# Mutating a nanobody against a HIT domain-containing protein

The target is a HIT domain-containing protein from Pseudomonadota.

Target sequence: MEQFELDKRLDADTFSVAKLGLCELRLMNDKRWPWLILVPRRAKLAEIHDMTPLDQTMLTFEAAIVSQALKKATNCLKINTGALGNIVRQLHIHVIARNEGDAGWPGPVWGHGTRETYDDADAHDLIEKIRAAL

Starting nanobody (numbered sequentially, like the target): QVQLQESGGGLVQPGGSLRLSCAASGSTIGGNPAGWYRQAPGKQREPVAISLTVTRTLYAEPVKGRFTISRDNAQNKVYLQMNSLKPEDTAVYYCWLLRVKEIKISWGQGTQVTVSS

Computed backbone of the complex, before any changes:
């Protein structure tokens, strides 16, 4: 039986936020940016083109829903959306709240500086704000 | 308040057919993508079909050629015609509506489909 399993690095580095219709929604444990990850719950997905047109469509809807929720929860200036899978090969889509003067502005978050983990209470508060906006 | 109510589920033998119906209130189906998800026992929820417009539809591979999604915007309903049913189609089927102005999704409570001899 083929089953979806979240990549071990993703599981270790994130908090659970919600299960959407297709994607698992996670919060990166890096408090420098409000940083969400969508992971389609399908076995053996590496690339967007590995997905059926139906799943690609649902991914797009869910990314838009999550993008709006994150912007509402954080009042950020801009959302960055992208994918980078050189190390974690399981397909995952990043949705990241950005503001002028945040760490690494205006550059991408990937590879910038050293991760700063959340206190559990702060992560919980952000997750609840995001859930409320979904 | 938006409500979606599914009906038409039940027990059917392999090879049989069922037609699911989803009635929407509090929002219109016209102008909004709508569709069906299903969840089999012990499995993750998965998309089954999308109606983007009256004529634009997409299907999951296991149901292609057997299931047909349709909509009646005037009656504010979405349908799923399920033919050539197999035991692996056994699941709770959920109607959903993407309310594009709010960028939110509404779900129904689900209807059980059981395919068994």
């Amino acid at each position: 039986m083929e089953q979806f399993e979240l990549d071990k690095r993703l599981d270790a580095d994130t908090f659970s936020v919600a299960k959407l219709g297709l994607c698992e929604l996670r919060l990166m444990n890096d408090k420098r940016w409000p940083w969400l990850i969508l992971v389609p719950r399908r076995a053996k997905l590496a690339e967007i083109h590995d997905m059926t047109p139906l799943d690609q469509t649902m991914l797009t809807f869910e990314a838009a829903i999550v993008s709006q929720a994150l912007k509402k929860a954080t009042n950020c200036l801009k959302i960055n959306t992208g994918a980078l899978g050189n190390i974690v090969r399981q397909l995952h889509i990043h949705v990241i709240a950005r503001n002028e003067g945040d760490a690494g502005w205006p550059g991408p978050v990937w590879g910038h500086g050293t991760r700063e983990t959340y206190d559990d209470a702060d992560a919980h508060d952000l997750i609840e704000k995001i859930r409320a906006a979904l | 308040q938006v409500q979606l109510q599914e009906s038409g589920g039940g027990l059917v033998q392999p090879g049989g057919s069922l037609r699911l119906s989803c009635a929407a209130s509090g929002s219109t189906i016209g102008g909004n993508p709508a569709g069906w998800y299903r969840q089999a026992p012990g499995k993750q929820r998965e998309p089954v079909a999308i109606s983007l417009t009256v004529t634009r539809t997409l299907y999951a591979e296991p149901v292609k050629g057997r299931f047909t999604i349709s909509r009646d915007n005037a009656q504010n309903k979405v349908y799923l015609q399920m033919n050539s049913l197999k035991p692996e189609d056994t699941a709770v089927y959920y109607c959903w509506l993407l309310r594009v102005k709010e960028i939110k999704i509404s779900w129904g409570q689900g209807t059980q489909v059981t395919v068994s001899s």

All structures and binding outcomes here are computed predictions, not measurements.

## Round 1: P33R/L58F/Y59F

The predicted effect of P33R/L58F/Y59F on binding is strongly detrimental. In the starting design, P33 in CDR1 rests on target F61. In CDR2, L58 lies against target P53 and L54, and Y59 grazes L54. The mutant cannot be placed reliably on the target. Arginine's charge or the bulkier ring at 58 may fit these nonpolar contacts poorly, but neither is tested alone. The starting design remains the parent.

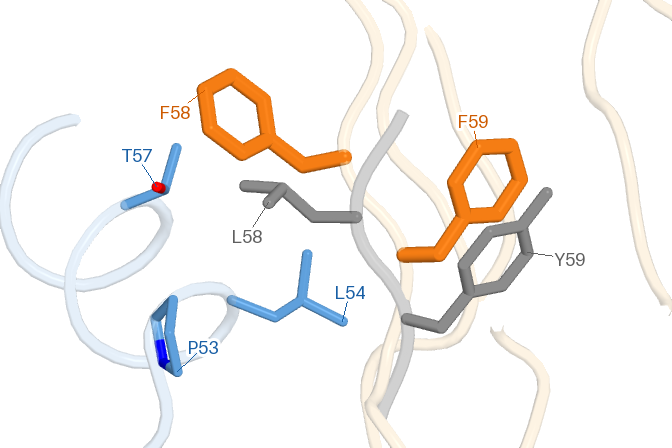
L58F and Y59F near target P53, L54 and T57, with old side chains in gray, new ones in orange and target residues in blue. Each close-up shows one of several predicted models, with close polar atoms joined by dashes; some don't hold up in repeat predictions, and the text doesn't count them.

## Round 2: P33L/I50L/E102S

The modelled effect of P33L/I50L/E102S on binding is strongly negative. Besides replacing the proline on target F61, this reshapes CDR2's I50, which touches target L54, T57 and M58, and shortens CDR3's E102, whose backbone hydrogen-bonds to target Q68. No dependable binding mode emerges, so the cause is unclear. The parent stays.

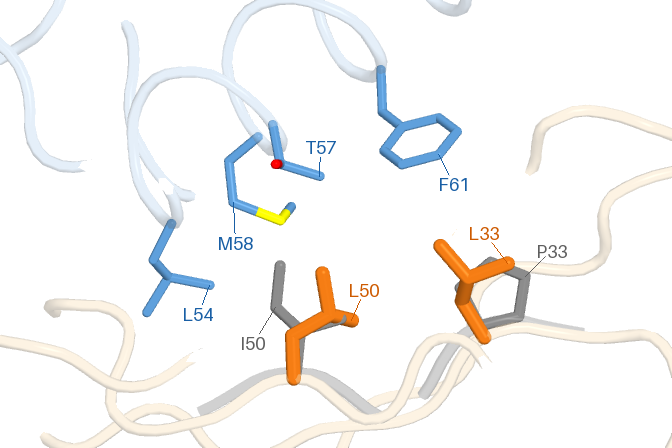
I50L and P33L with target L54, T57, M58 and F61.

## Round 3: L98F/I103H

Predicted affinity following L98F/I103H turns out higher. In CDR3, L98 touches only target F61, whereas F98 also reaches I65, plausibly because a broad ring suits this hydrophobic helix face. The more polar H103 keeps target Q68 but gives up isoleucine's contacts with A64 and I65, and the binder's E102 loses its hydrogen bond. Both mutations enter the parent.

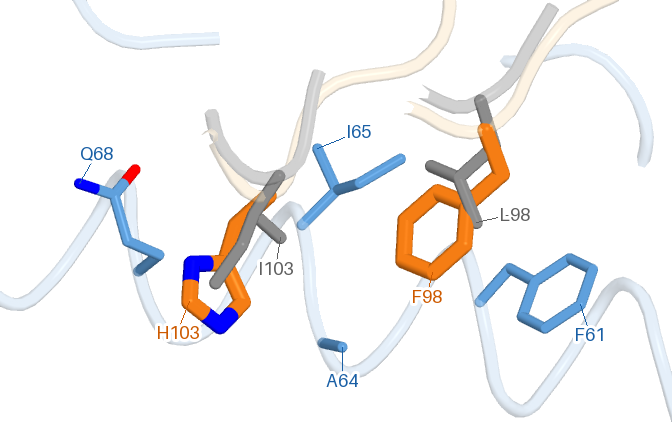
I103H and L98F with target F61, A64, I65 and Q68.

## Round 4: R56K/H103I/I105M

Looking at R56K/H103I/I105M, the computed binding verdict is favorable. Restoring I103 recovers target A64 and I65 and adds a backbone hydrogen bond to Q68. The longer, flexible M105 keeps target I65 and extends to F61. The binder's E102 regains its bond to Q68, and its K104 bonds to the backbone of target A133. Position 56 in CDR2 makes no lasting contact either way. Fuller coverage of the helix by CDR3 may explain the gain, though no mutation is isolated. All three carry forward.

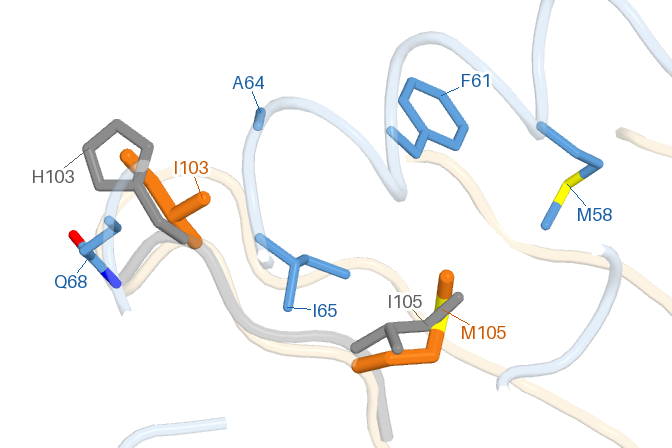
H103I and I105M with target M58, F61, A64, I65 and Q68.

## Round 5: P33L/L58I/E102S

The predicted effect of P33L/L58I/E102S on binding is very unfavorable. Yet L33 still meets target F61, I58 still meets L54, and S102 keeps the backbone bond to Q68, so the contacts do not explain the drop. Losing proline's rigidity in CDR1 is one possibility. The parent is unchanged.

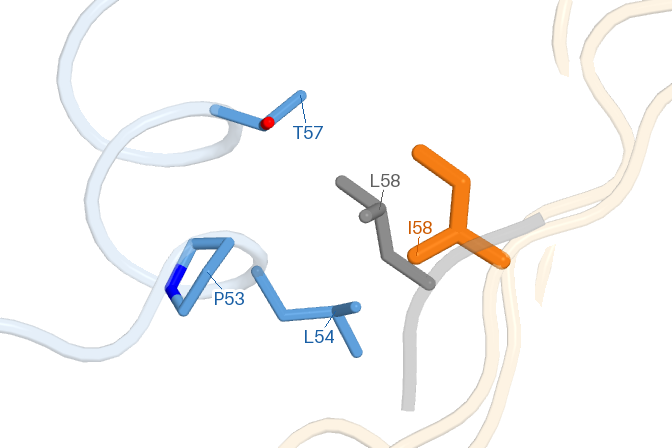
L58I with target P53, L54 and T57.

## Round 6: F98L

The modelled effect of F98L on binding is sharply negative. Leucine reaches the same target residues as phenylalanine, F61 and I65, but the binder's K104 loses its hydrogen bonds to the backbone of target A133 and L134. New contacts do not compensate: binder Y37 bonds to target E62, P47 meets target L22, and L52 meets target F61. The ring probably fills this site better than leucine does. F98 stays.

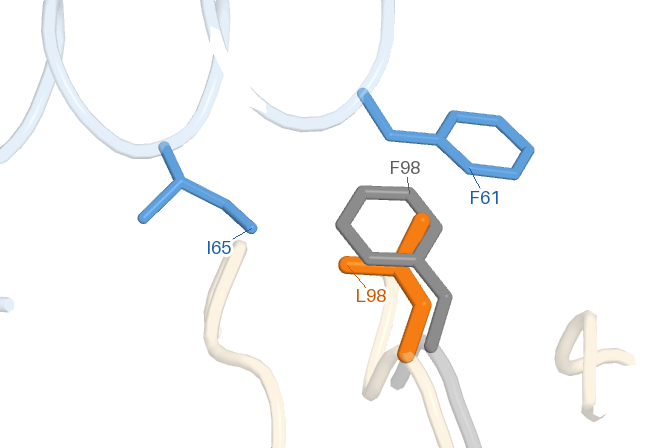
F98L with target F61 and I65.

## Round 7: L52Y

Expected affinity following L52Y turns out higher. L52 in CDR2 only brushes target T57 and F61. Tyrosine settles against T57 and hydrogen-bonds to it. A long aromatic side chain with a polar tip seems well matched to threonine, which offers both a methyl and a hydroxyl. Y52 joins the parent.

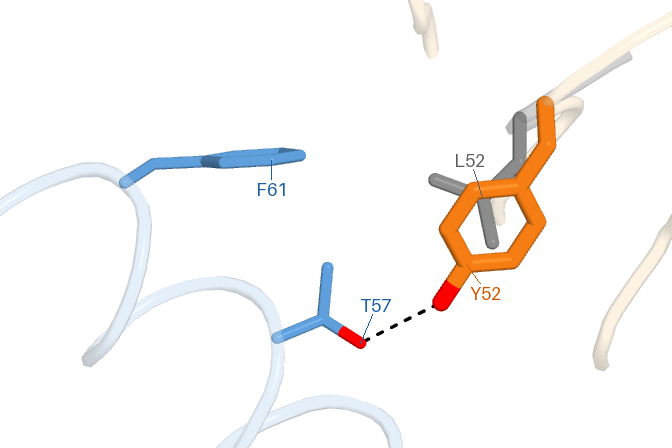
L52Y with target T57 and F61.

## Round 8: I50P/F98M/I103A

Looking at I50P/F98M/I103A, the predicted binding verdict is strongly unfavorable. The parent's I50 covers target L54 and T57, F98 covers F61 and I65, and I103 covers A64, I65 and Q68. The mutant has no trustworthy placement. Proline may distort its strand, while methionine and alanine remove a ring and hydrophobic bulk from CDR3, but these effects cannot be separated. None is kept.

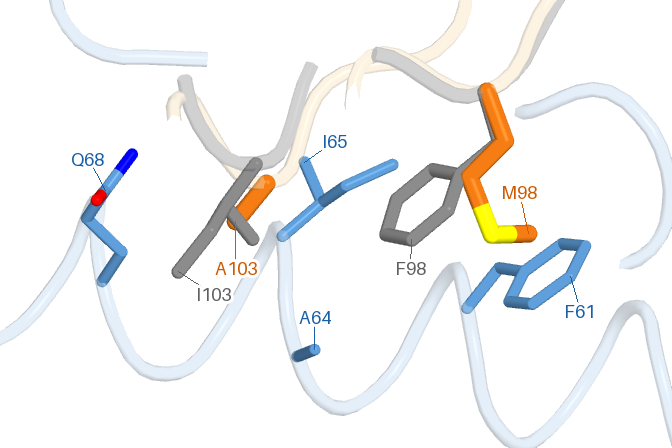
I103A and F98M, overlaid on the parent's pose, with target F61, A64, I65 and Q68.

## Round 9: F98L

The computed effect of F98L on binding, now with Y52 present, is again highly detrimental. Leucine still touches target F61 and I65, and this time nothing shifts elsewhere. The K104 bonds lost in round 6 are therefore unlikely to be the whole explanation, and the ring's size and shape seem to matter in themselves. The parent keeps F98.

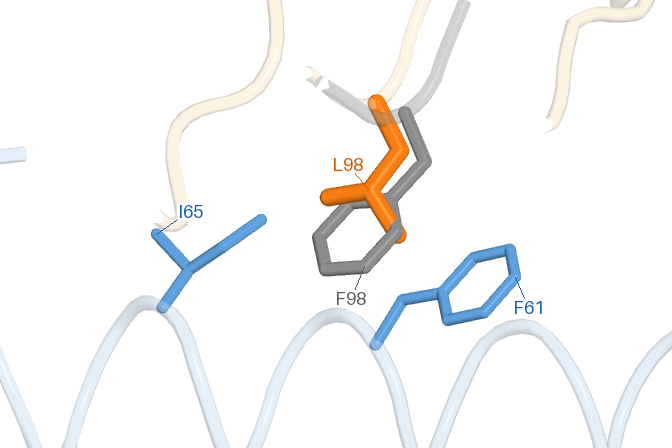
F98L with target F61 and I65.

## Round 10: L58S

The predicted effect of L58S on binding is roughly neutral. The binder's L58 lies against target P53 and L54, while the small, polar serine only skims L54. This contact apparently contributes little. With no clear gain, the parent keeps L58.

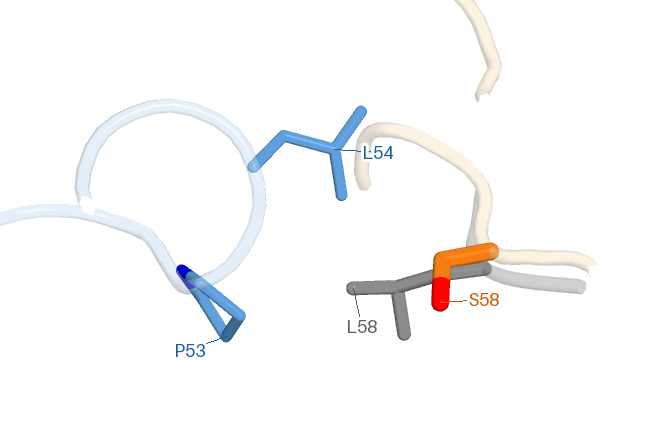
L58S with target P53 and L54.

## Round 11: I50S

Modelled affinity following I50S turns out higher. Serine gives up isoleucine's packing with target L54 and T57, retaining only a faint touch on L54. The nearby binder residue Y52 loses its hydrogen bond to T57 but gains contact with target F61. A small side chain at 50 may give the tyrosine room to settle against the helix. S50 enters the parent.

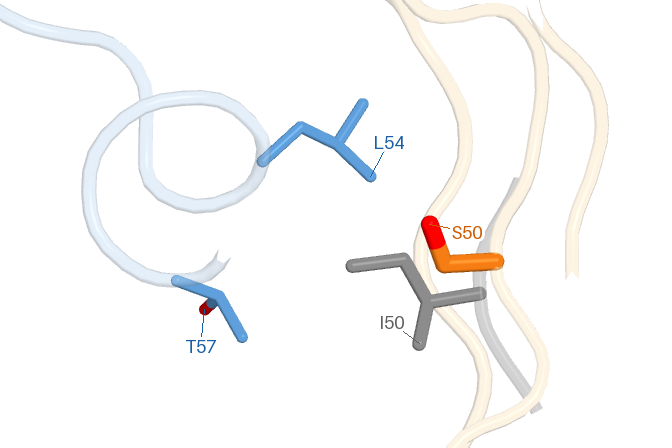
I50S with target L54 and T57.

## Round 12: Y52G/K104Y

Looking at Y52G/K104Y, the computed binding verdict is very unfavorable. Glycine, with no side chain, abandons the contacts Y52 makes with target T57 and F61. In CDR3, Y104 still touches the target's last residue, L134, but lacks lysine's hydrogen bond to its backbone. Either loss could account for the drop. The parent stands.

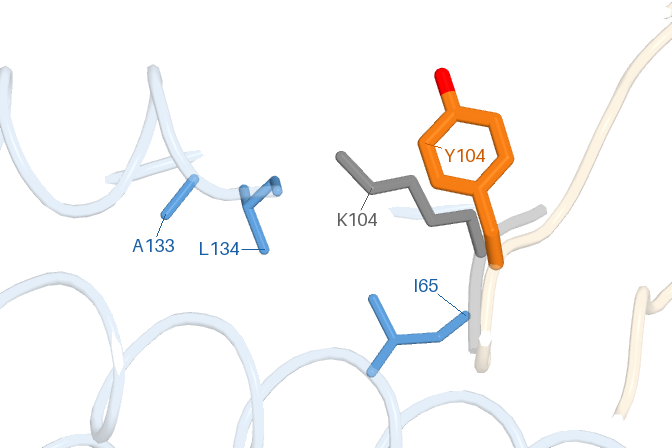
K104Y with target I65, A133 and L134.

## Round 13: P33L/M105F

The predicted effect of P33L/M105F on binding is severely detrimental. In the parent, P33 meets target F61, and M105 spans target M58, F61 and I65. The mutant finds no convincing position. A rigid ring may not fit where methionine bends, but P33L also appears in the poor predictions of rounds 2 and 5, so the blame is uncertain. Both are discarded.

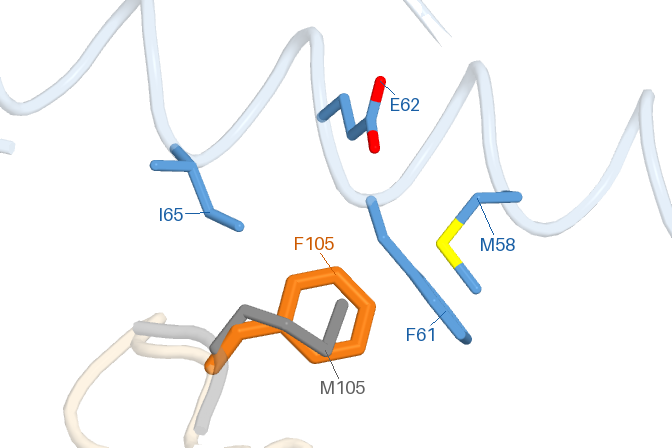
M105F with target M58, F61, E62 and I65.

## Round 14: Y52F

The modelled effect of Y52F on binding is negative. Without the hydroxyl, the ring keeps target T57 but loses F61. The parent's Y52 already lacks its hydrogen bond to T57, so that bond cannot explain the difference. The hydroxyl may instead add reach or help orient the ring. Y52 stays.

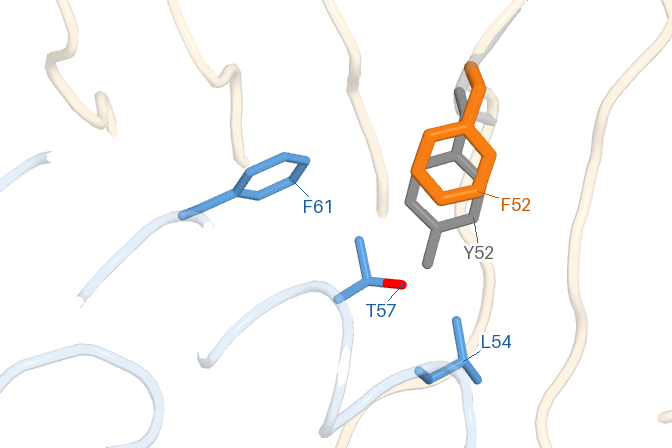
Y52F with target L54, T57 and F61.

## Round 15: M105W

Predicted affinity following M105W turns out far lower. This single mutation leaves the binder without a reliable docking arrangement. Tryptophan is probably too large and stiff for the space methionine occupies against target M58, F61 and I65, a reading that also fits the M105F variant. The parent keeps M105.

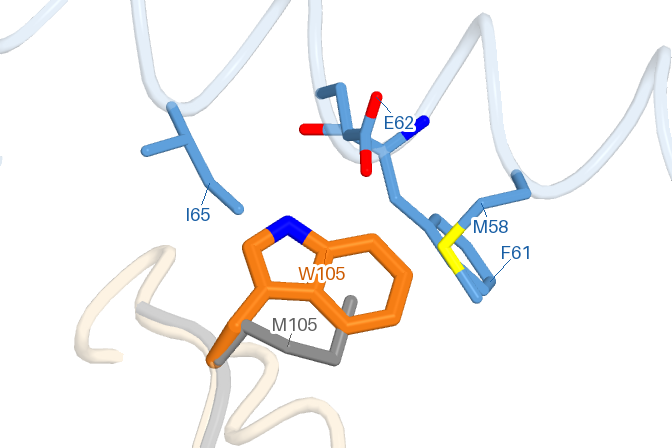
M105W, overlaid on the parent's pose, with target M58, F61, E62 and I65.

## Round 16: S50Y/W96M/K104Y

Looking at S50Y/W96M/K104Y, the predicted binding verdict is strongly unfavorable, and no credible complex forms. Tyrosine adds bulk at 50, where serine only skims target L54. Methionine replaces the broad W96 ring that CDR3 lays on target M58 and F61, and K104Y removes the lysine bonded to target L134. Each is a plausible cause. The parent is retained.

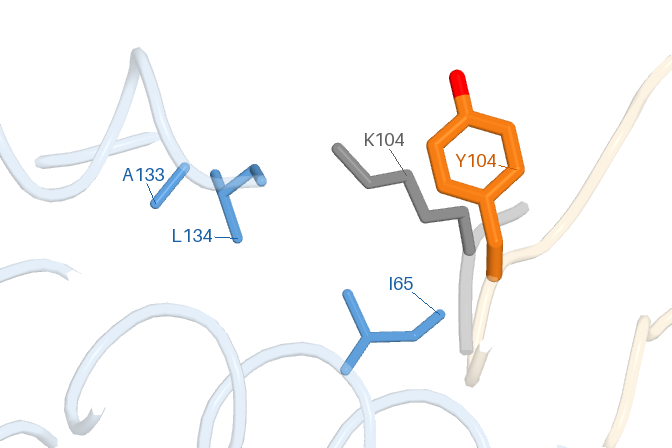
K104Y with target I65, A133 and L134.

## The final design

The best design is the parent from round 11, which differs from the start by I50S/L52Y/R56K/L98F/I105M. It is predicted to bind far better than the starting nanobody, and its interface is modelled with confidence.

Final sequence: QVQLQESGGGLVQPGGSLRLSCAASGSTIGGNPAGWYRQAPGKQREPVASSYTVTKTLYAEPVKGRFTISRDNAQNKVYLQMNSLKPEDTAVYYCWLFRVKEIKMSWGQGTQVTVSS

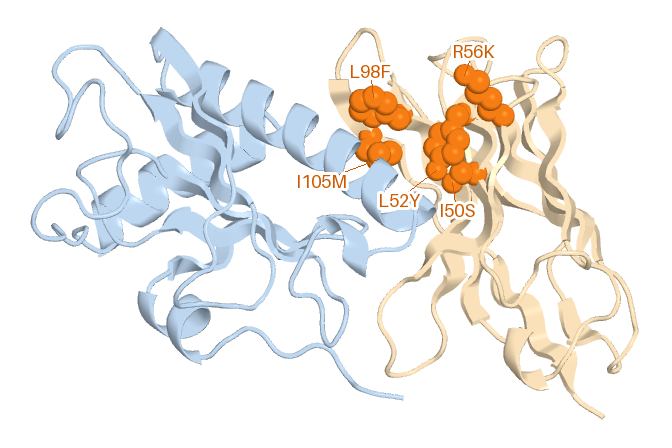
The whole final complex, with the target in pale blue, the binder in pale orange and side chains that differ from the start as orange spheres.

## What this target wants

The predictions favor hydrophobic coverage of the target's helical face around M58, F61 and I65, supplied mostly by CDR3. Phenylalanine at binder position 98 has the clearest support. Beside it sit W96, a flexible M105 and an aliphatic I103 that reaches target A64 and Q68. At the edge, the E102 backbone bonds to target Q68, and K104 bonds to the backbone of target L134. The roles of W96 and residues 102 to 104 are inferred only from contacts and combined mutations.

In CDR2, the predictions favor tyrosine at 52, against target T57 and F61, together with a small serine at 50. Position 58 accepts leucine or serine. Framework residues complete the modelled interface, though none is varied: binder Y37, P47 and W107 touch target M58, L54 and G21 respectively, while binder Q44 and R45 hydrogen-bond to target R41 and R42.

The predictions argue against leucine at 98, tryptophan at 105, and trading Y52 for phenylalanine or leucine. Every variant that replaces P33 or K104 also fares much worse, though always alongside other mutations, so keeping them is the cautious choice.